# Side-chain swaps in a minibinder against peptide deformylase

The target is bacterial peptide deformylase.

Target sequence: MYLIHRPSERYPQAPEMDPTLMINPSFEPLSETQEKDWEGCLSIPGIRAKVPRYTQIKVSYTDTLGKLVEQTLDGFVARVFQHEYDHLDGLVYLDRVENNRDIISEQEFAKE

Starting binder: QPLLSLEELARALYRKYRVRPEDVDVFAGSLAIKPPRGRRIILLNLVSEEDAREFIRHMKRVVREAEQ

Modelled complex:
Amino acid sequence: MYLIHRPSERYPQAPEMDPTLMINPSFEPLSETQEKDWEGCLSIPGIRAKVPRYTQIKVSYTDTLGKLVEQTLDGFVARVFQHEYDHLDGLVYLDRVENNRDIISEQEFAKE
Amino acid sequence: QPLLSLEELARALYRKYRVRPEDVDVFAGSLAIKPPRGRRIILLNLVSEEDAREFIRHMKRVVREAEQ
């Protein structure tokens, strides 16, 4: 059960991948390397922030057929997974911002 | 290889997991879904952000129709 599509124009650097439904996912970092990059959320309009995320992770989940799957994600896809994973624990990306200087308005972000 | 339209996906998620619009968060065309019954779901790289908004509209419609 998949939709094949490119990510939105807000994130034009996103790699093309098949939609993947992950039931009861978990992950662990495959290295300690983290990178900061811009994130936003539809439920928190008007704001963008730079958030540190692990650059490479191993994800474990149950697929739609009930099979356990392990998969390595890196780069932007790993960032997206970690963003969504936090929501499952009641966290938003703003909870991981390291410095108030890393938060800007959407209006200011659009000037870049 | 999509087998479902956005509307069909919304209906399937409601039918199987009782997913409602308020259970969903969207980032970069991906969804985090935490329905009240304890399932934890990530749908990675679903659609564009435009289509994610449309998907949420379908979810609202599905819930309204099912609860009439």

Every complex here is a computed model, and every binding outcome is a prediction rather than a measurement.

## Mutant 1: K34Y

The predicted outcome of K34Y for target engagement is essentially no change. Binder K34 sits in a loop, where it rests against target L88 and hydrogen bonds to that residue's backbone. Tyrosine keeps the packing and gives up the hydrogen bond, so either the bond is worth little or the ring makes up for it. The starting design remains the incumbent, the best design so far and the one that receives the next swap.

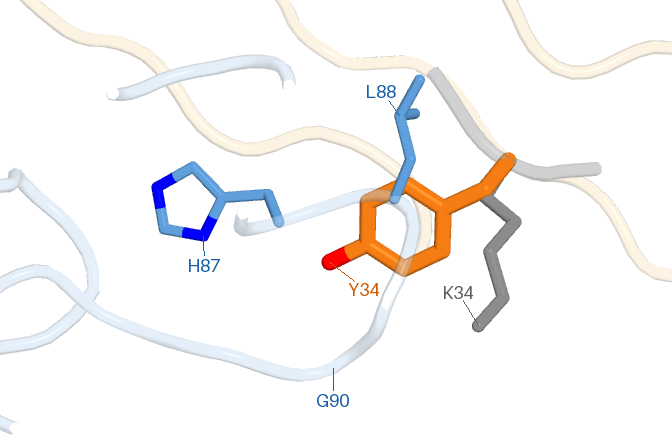
K34Y beside target H87, L88 and G90, with the old side chain in gray, the new one in orange and target residues in blue. Throughout, dashed lines are the polar contacts of just the one model drawn; only those that persist from model to model count as bonds in the text.

## Mutant 2: R39V+L46F

With R39V+L46F in place, predicted binding rises. Both swaps are in binder loops. Position 39 only grazes target I23 and N24, whether it is arginine or valine. L46 lies against target L3, while F46 just brushes target L3 and P19. A salt bridge from binder E49 to target R10 also disappears.

These contacts don't explain the gain, and this comparison cannot divide the credit. Both swaps go into the new incumbent.

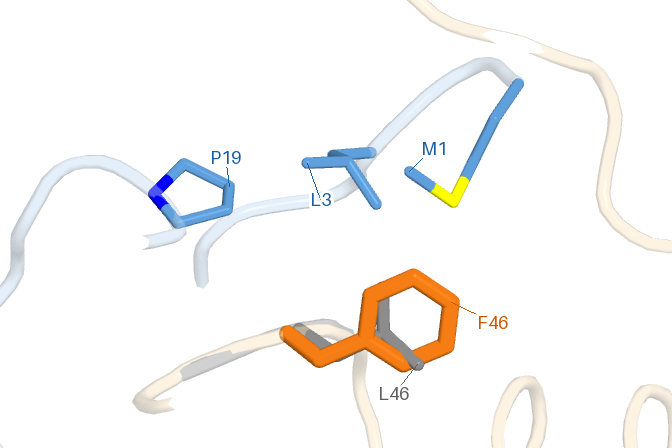
L46F with target M1, L3 and P19.

## Mutant 3: D25P+F46S

Benchmarked against the incumbent, D25P+F46S ranks lower for predicted binding. D25, in the binder's first strand, hydrogen bonds to target H83 and H87, although it sits near the like charge of target E84. Binder F46 has only glancing contacts.

The mutant cannot be placed reliably on the target, so its new contacts are unknown. Proline lacks a backbone NH and often disrupts strands, which makes it a plausible cause, but losing the aromatic ring could matter too. Neither swap is kept.

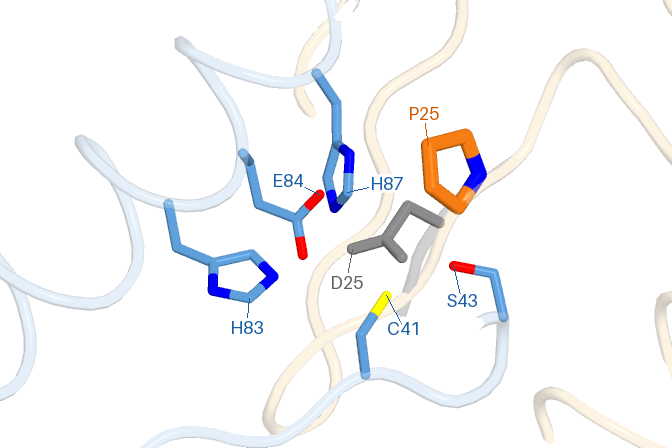
D25P with target C41, S43, H83, E84 and H87.

## Mutant 4: R40Y+R53E

Introducing R40Y+R53E into the binder decreases its predicted affinity. Binder loop residue R40 pairs its backbone with target N24, leans on target L88 and forms a salt bridge with target D89. R53, in the binder's second helix, hardly reaches target L42.

The model gives no trustworthy pose for this mutant. Tyrosine cannot replace the salt bridge, so position 40 is the likelier suspect, though the charge reversal at 53 is not tested separately. The incumbent stays.

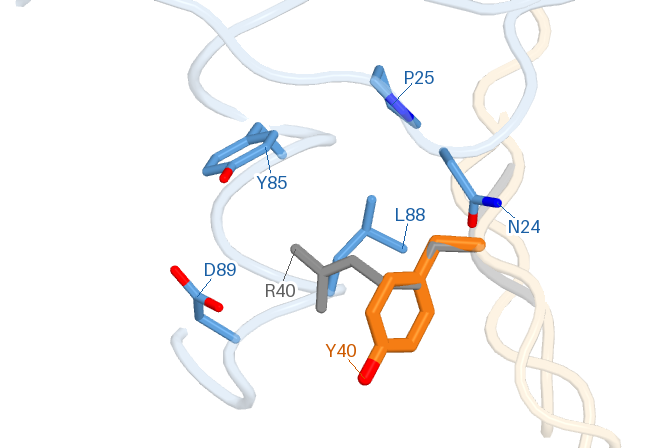
R40Y with target N24, P25, Y85, L88 and D89.

## Mutant 5: D25H

Engineered into the incumbent, D25H is predicted to tighten binding. Histidine keeps the packing against target H87 and loses the aspartate's hydrogen bonds to target H83 and H87. It also removes a negative charge from beside target E84.

The likely lesson is that relieving repulsion between two carboxylates can be worth more than the hydrogen bonds given up. H25 is carried forward.

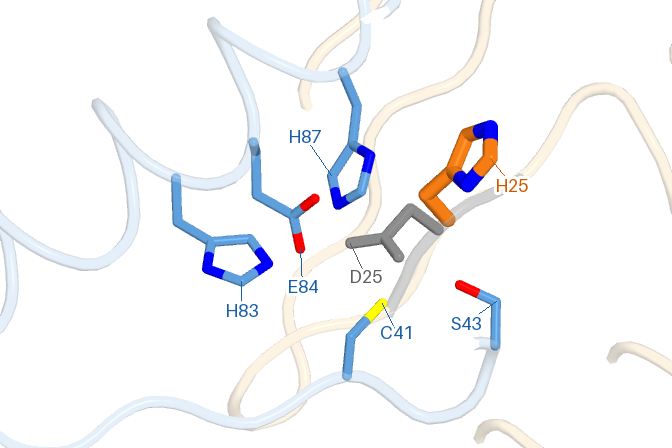
D25H with target C41, S43, H83, E84 and H87.

## Mutant 6: A32F

For A32F, the computed outcome is a large loss of target engagement. A32, in the binder's second strand, lies against target E84, H87 and L88, and its backbone hydrogen bonds to that E84. Phenylalanine touches the same residues without the bond. Binder H25 also comes off target H87, and binder I42 off target M22.

New contacts appear elsewhere, from binder L6 and V47 to target L3 and from binder F46 to target H5, but they do not compensate. The ring seems to wedge a close-fitting surface apart, and A32 stays.

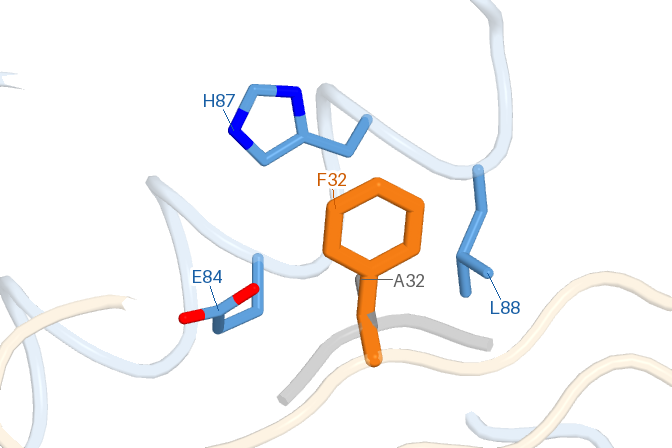
A32F with target E84, H87 and L88.

## Mutant 7: F27K+S48D

With F27K+S48D in place, modelled binding falls. F27, in the binder's first strand, contacts target E39, V80 and H83. Lysine retains most of this, along with the backbone hydrogen bond to target E84, but loses the nonpolar V80. Binder loop residue S48 skims target R6 and S8, and D48 skims only R6.

Trading a hydrophobic ring for a charged chain near valine plausibly explains the loss, although the two swaps are not separated. Both are dropped.

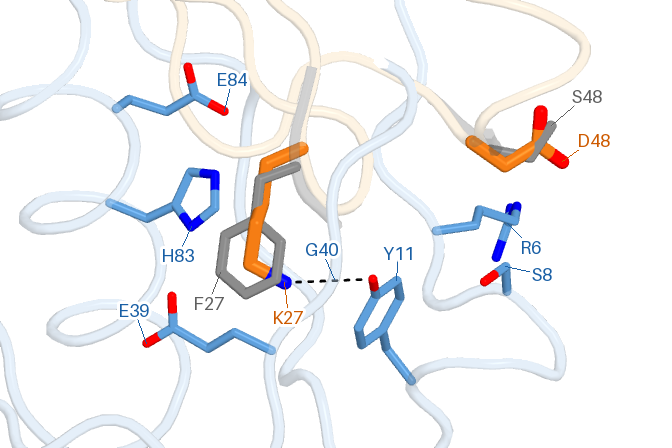
F27K+S48D with target R6, S8, Y11, E39, G40, H83 and E84.

## Mutant 8: H25D+F46G

Against the incumbent, H25D+F46G ranks lower for computed binding. Aspartate at binder position 25 regains a hydrogen bond to target H87, but again puts a negative charge near target E84. Binder F46 has no consistent target contact at this stage, and G46 only grazes target I4, H5, R6 and P19.

The result agrees with the preference for histidine in mutant 5. Glycine may add a cost by making the loop more flexible. The incumbent holds.

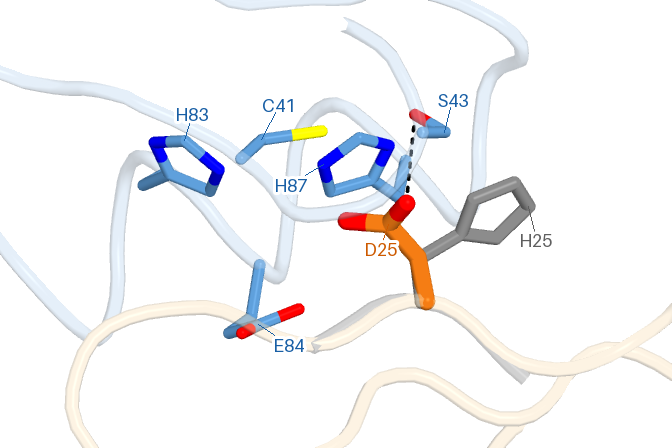
H25D with target C41, S43, H83, E84 and H87.

## Mutant 9: G38Q+L43T

Introducing G38Q+L43T sharply decreases the binder's expected affinity. G38 is a binder loop residue that just reaches target N24, while L43, in the third strand, rests on target L21.

With no dependable pose for the mutant, any explanation is tentative. Glycine may allow a turn that glutamine disfavors, and threonine offers less hydrophobic surface than leucine. Neither swap is kept.

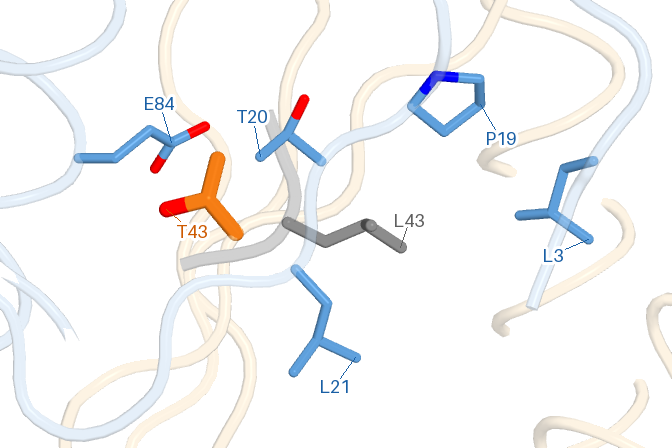
L43T, with the mutant laid onto the earlier design's pose, beside target L3, P19, T20, L21 and E84.

## Mutant 10: Q1Y+I41W

Built into the incumbent, Q1Y+I41W is predicted to loosen binding greatly. Q1, at the binder's N terminus, has only a faint contact with target M1. I41, in the binder's third strand, sits against target L21.

The model cannot settle where this mutant binds. Isoleucine is compact and suits a strand, so a bulky tryptophan could disturb the fit, though Q1Y cannot be cleared of blame. The incumbent is unchanged.

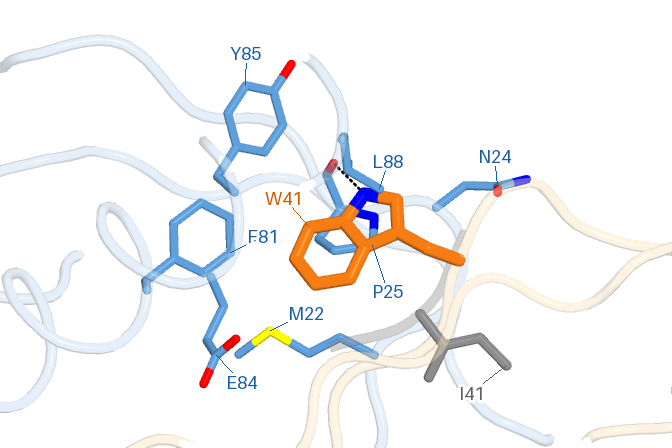
I41W with target M22, N24, P25, F81, E84, Y85 and L88.

## Mutant 11: V39R

The predicted outcome of V39R is a large loss of binding. Binder V39 only brushes target I23 and N24, and the arginine version has no reliable pose, so the contacts offer no explanation.

This does undo one half of mutant 2 in isolation. Valine is strongly preferred over arginine in the present background, which suggests that it contributed to the earlier gain, perhaps through the shape of the loop. V39 stays.

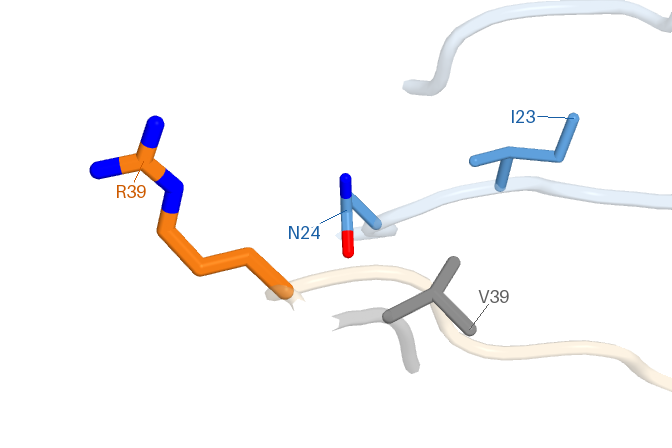
V39R, with the mutant laid onto the earlier design's pose, beside target I23 and N24.

## Mutant 12: A32L

With A32L in place, predicted binding falls. Leucine still touches target H87 and L88, but loses both the packing and the backbone hydrogen bond with target E84. Binder H25 leaves target H87. Binder F27 loses target E39 and exchanges its backbone hydrogen bond to target E84 for a packing contact.

Both larger residues tried at position 32 disturb other contacts, which suggests there is room for only a small side chain. Alanine is retained.

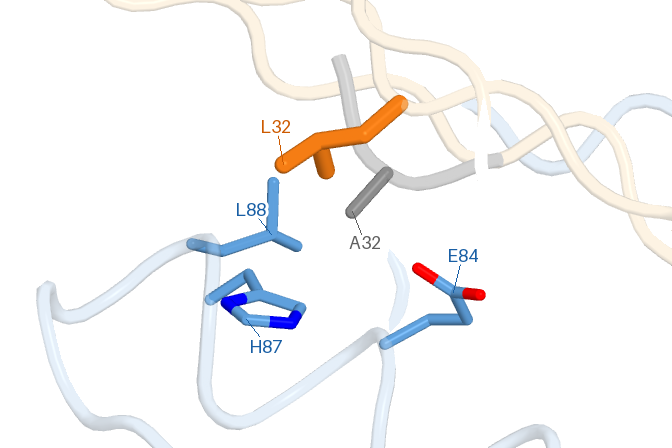
A32L with target E84, H87 and L88.

## Mutant 13: S30V+R40P

Compared with the incumbent, S30V+R40P ranks far lower for predicted binding. In the binder's second strand, V30 keeps serine's contact with target E84 and adds target V80. Binder P40 preserves the backbone pairing with target N24 and the packing against target L88, but loses a further hydrogen bond to N24 and the salt bridge to target D89. Binder I42 also loses target M22.

Both mutants that replace R40 do worse, which points to a role for arginine, although each carries a second swap. The pair is discarded.

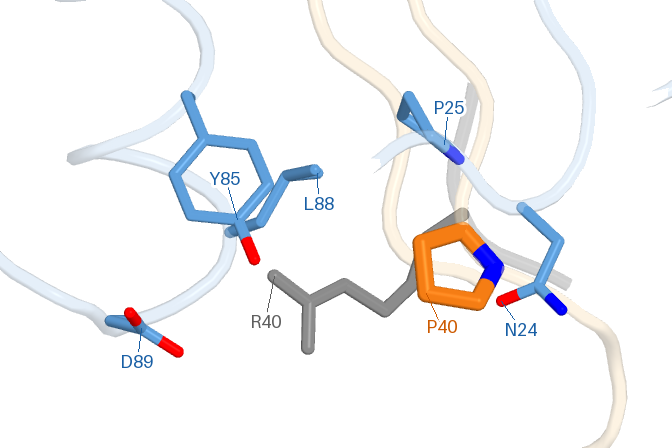
R40P with target N24, P25, Y85, L88 and D89.

## Mutant 14: L44N

Introducing L44N lowers the binder's computed affinity. L44, in the third strand, reaches a hydrophobic patch made of target M22, V77, V80 and F81. Asparagine keeps the backbone pairing with target T20, but of that patch it touches only M22.

Since the pairing survives, the loss probably comes from putting a polar amide where leucine covers a greasy surface. L44 stays.

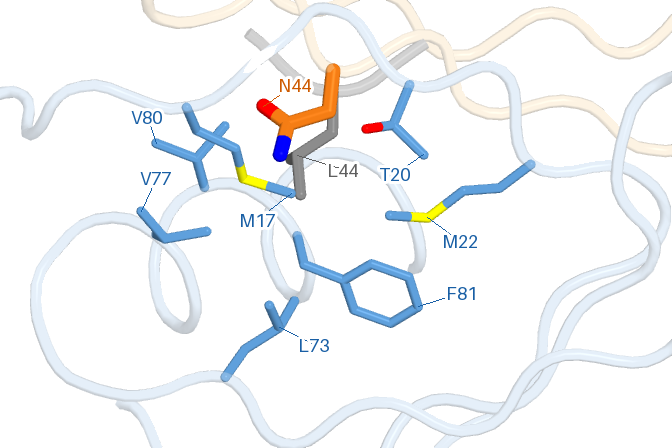
L44N with target M17, T20, M22, L73, V77, V80 and F81.

## Mutant 15: S5W+N45Q

Engineered into the incumbent, S5W+N45Q tightens modelled binding. S5, in the binder's first helix, has no lasting target contact, whereas W5 lies against target M1, Y2 and P19. Binder loop position 45 moves from target M17 to P19. Elsewhere, binder P2 picks up target I4, binder H25 gains hydrogen bonds to target E84 and H87, and binder A32 loses its backbone bond to target E84.

The extra surface buried by tryptophan is an appealing explanation, but neither swap is tested alone. Both are carried forward.

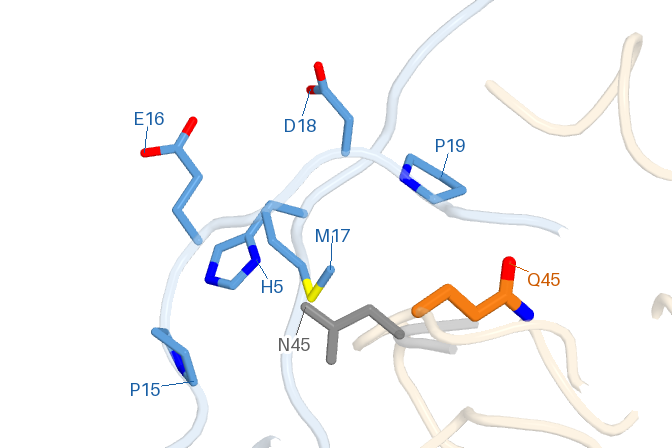
N45Q with target H5, P15, E16, M17, D18 and P19.

## Mutant 16: I41A+F46L

The expected outcome of I41A+F46L is a large loss of target engagement. Binder I41 rests on target L21. Binder F46, peripheral in earlier models, is packed in this incumbent against target A14, P15, M17, F76, V77 and V80.

The mutant's placement is too uncertain to read contacts from. Both swaps shrink a side chain at a hydrophobic contact, so either or both could be responsible. Neither is kept.

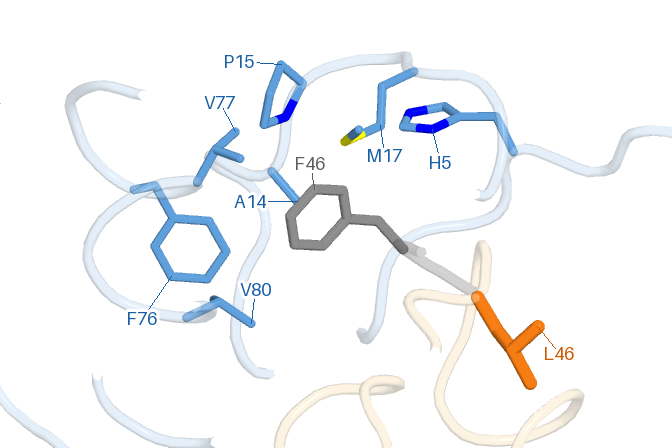
F46L, with the mutant laid onto the earlier design's pose, beside target H5, A14, P15, M17, F76, V77 and V80.

## The final design

The best design overall is mutant 15, which carries S5W+D25H+R39V+N45Q+L46F relative to the start. It ranks far above the starting binder for predicted binding, and its interface is modelled with moderate confidence.

Final binder: QPLLWLEELARALYRKYRVRPEDVHVFAGSLAIKPPRGVRIILLQFVSEEDAREFIRHMKRVVREAEQ

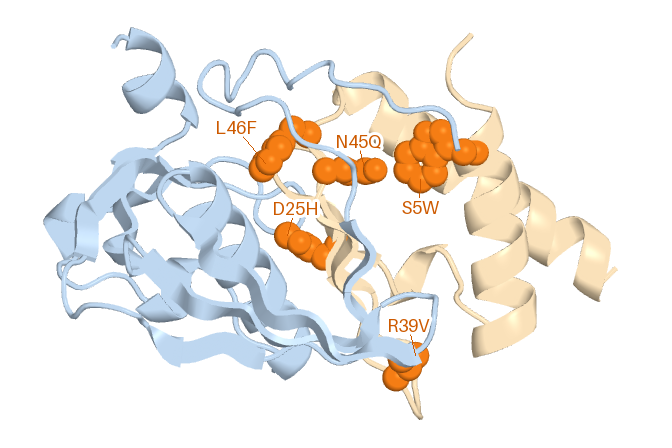
The whole final complex, with the target in pale blue, the binder in pale orange and side chains that differ from the start as orange spheres.

## What this target wants from a binder

The predictions favor a binder whose backbone at positions 40, 42 and 44 pairs with target N24, M22 and T20, supported by hydrophobic side chains. Binder I41 and L43 cover target L21, while binder I42 sits among target M22, P25, F81, Y85 and L88. Leucine beats asparagine at binder position 44. In the loop before this strand, valine is favored over arginine at 39, and R40 supplies a positive partner for target D89.

Along the target helix bearing E84, the models favor histidine over aspartate at binder position 25, a small residue at 32 and probably a hydrophobic ring at 27. Position 34 tolerates lysine or tyrosine. Binder W5 and F46 extend the final interface onto largely nonpolar patches, though neither is tested on its own.

The predictions argue against a negative charge beside target E84, bulk at binder position 32, arginine at 39 and a polar residue at 44. Less certainly, because the evidence comes from paired swaps, they also disfavor proline at 25 or 40, a large change of size at 41, and smaller side chains at 43 and 46.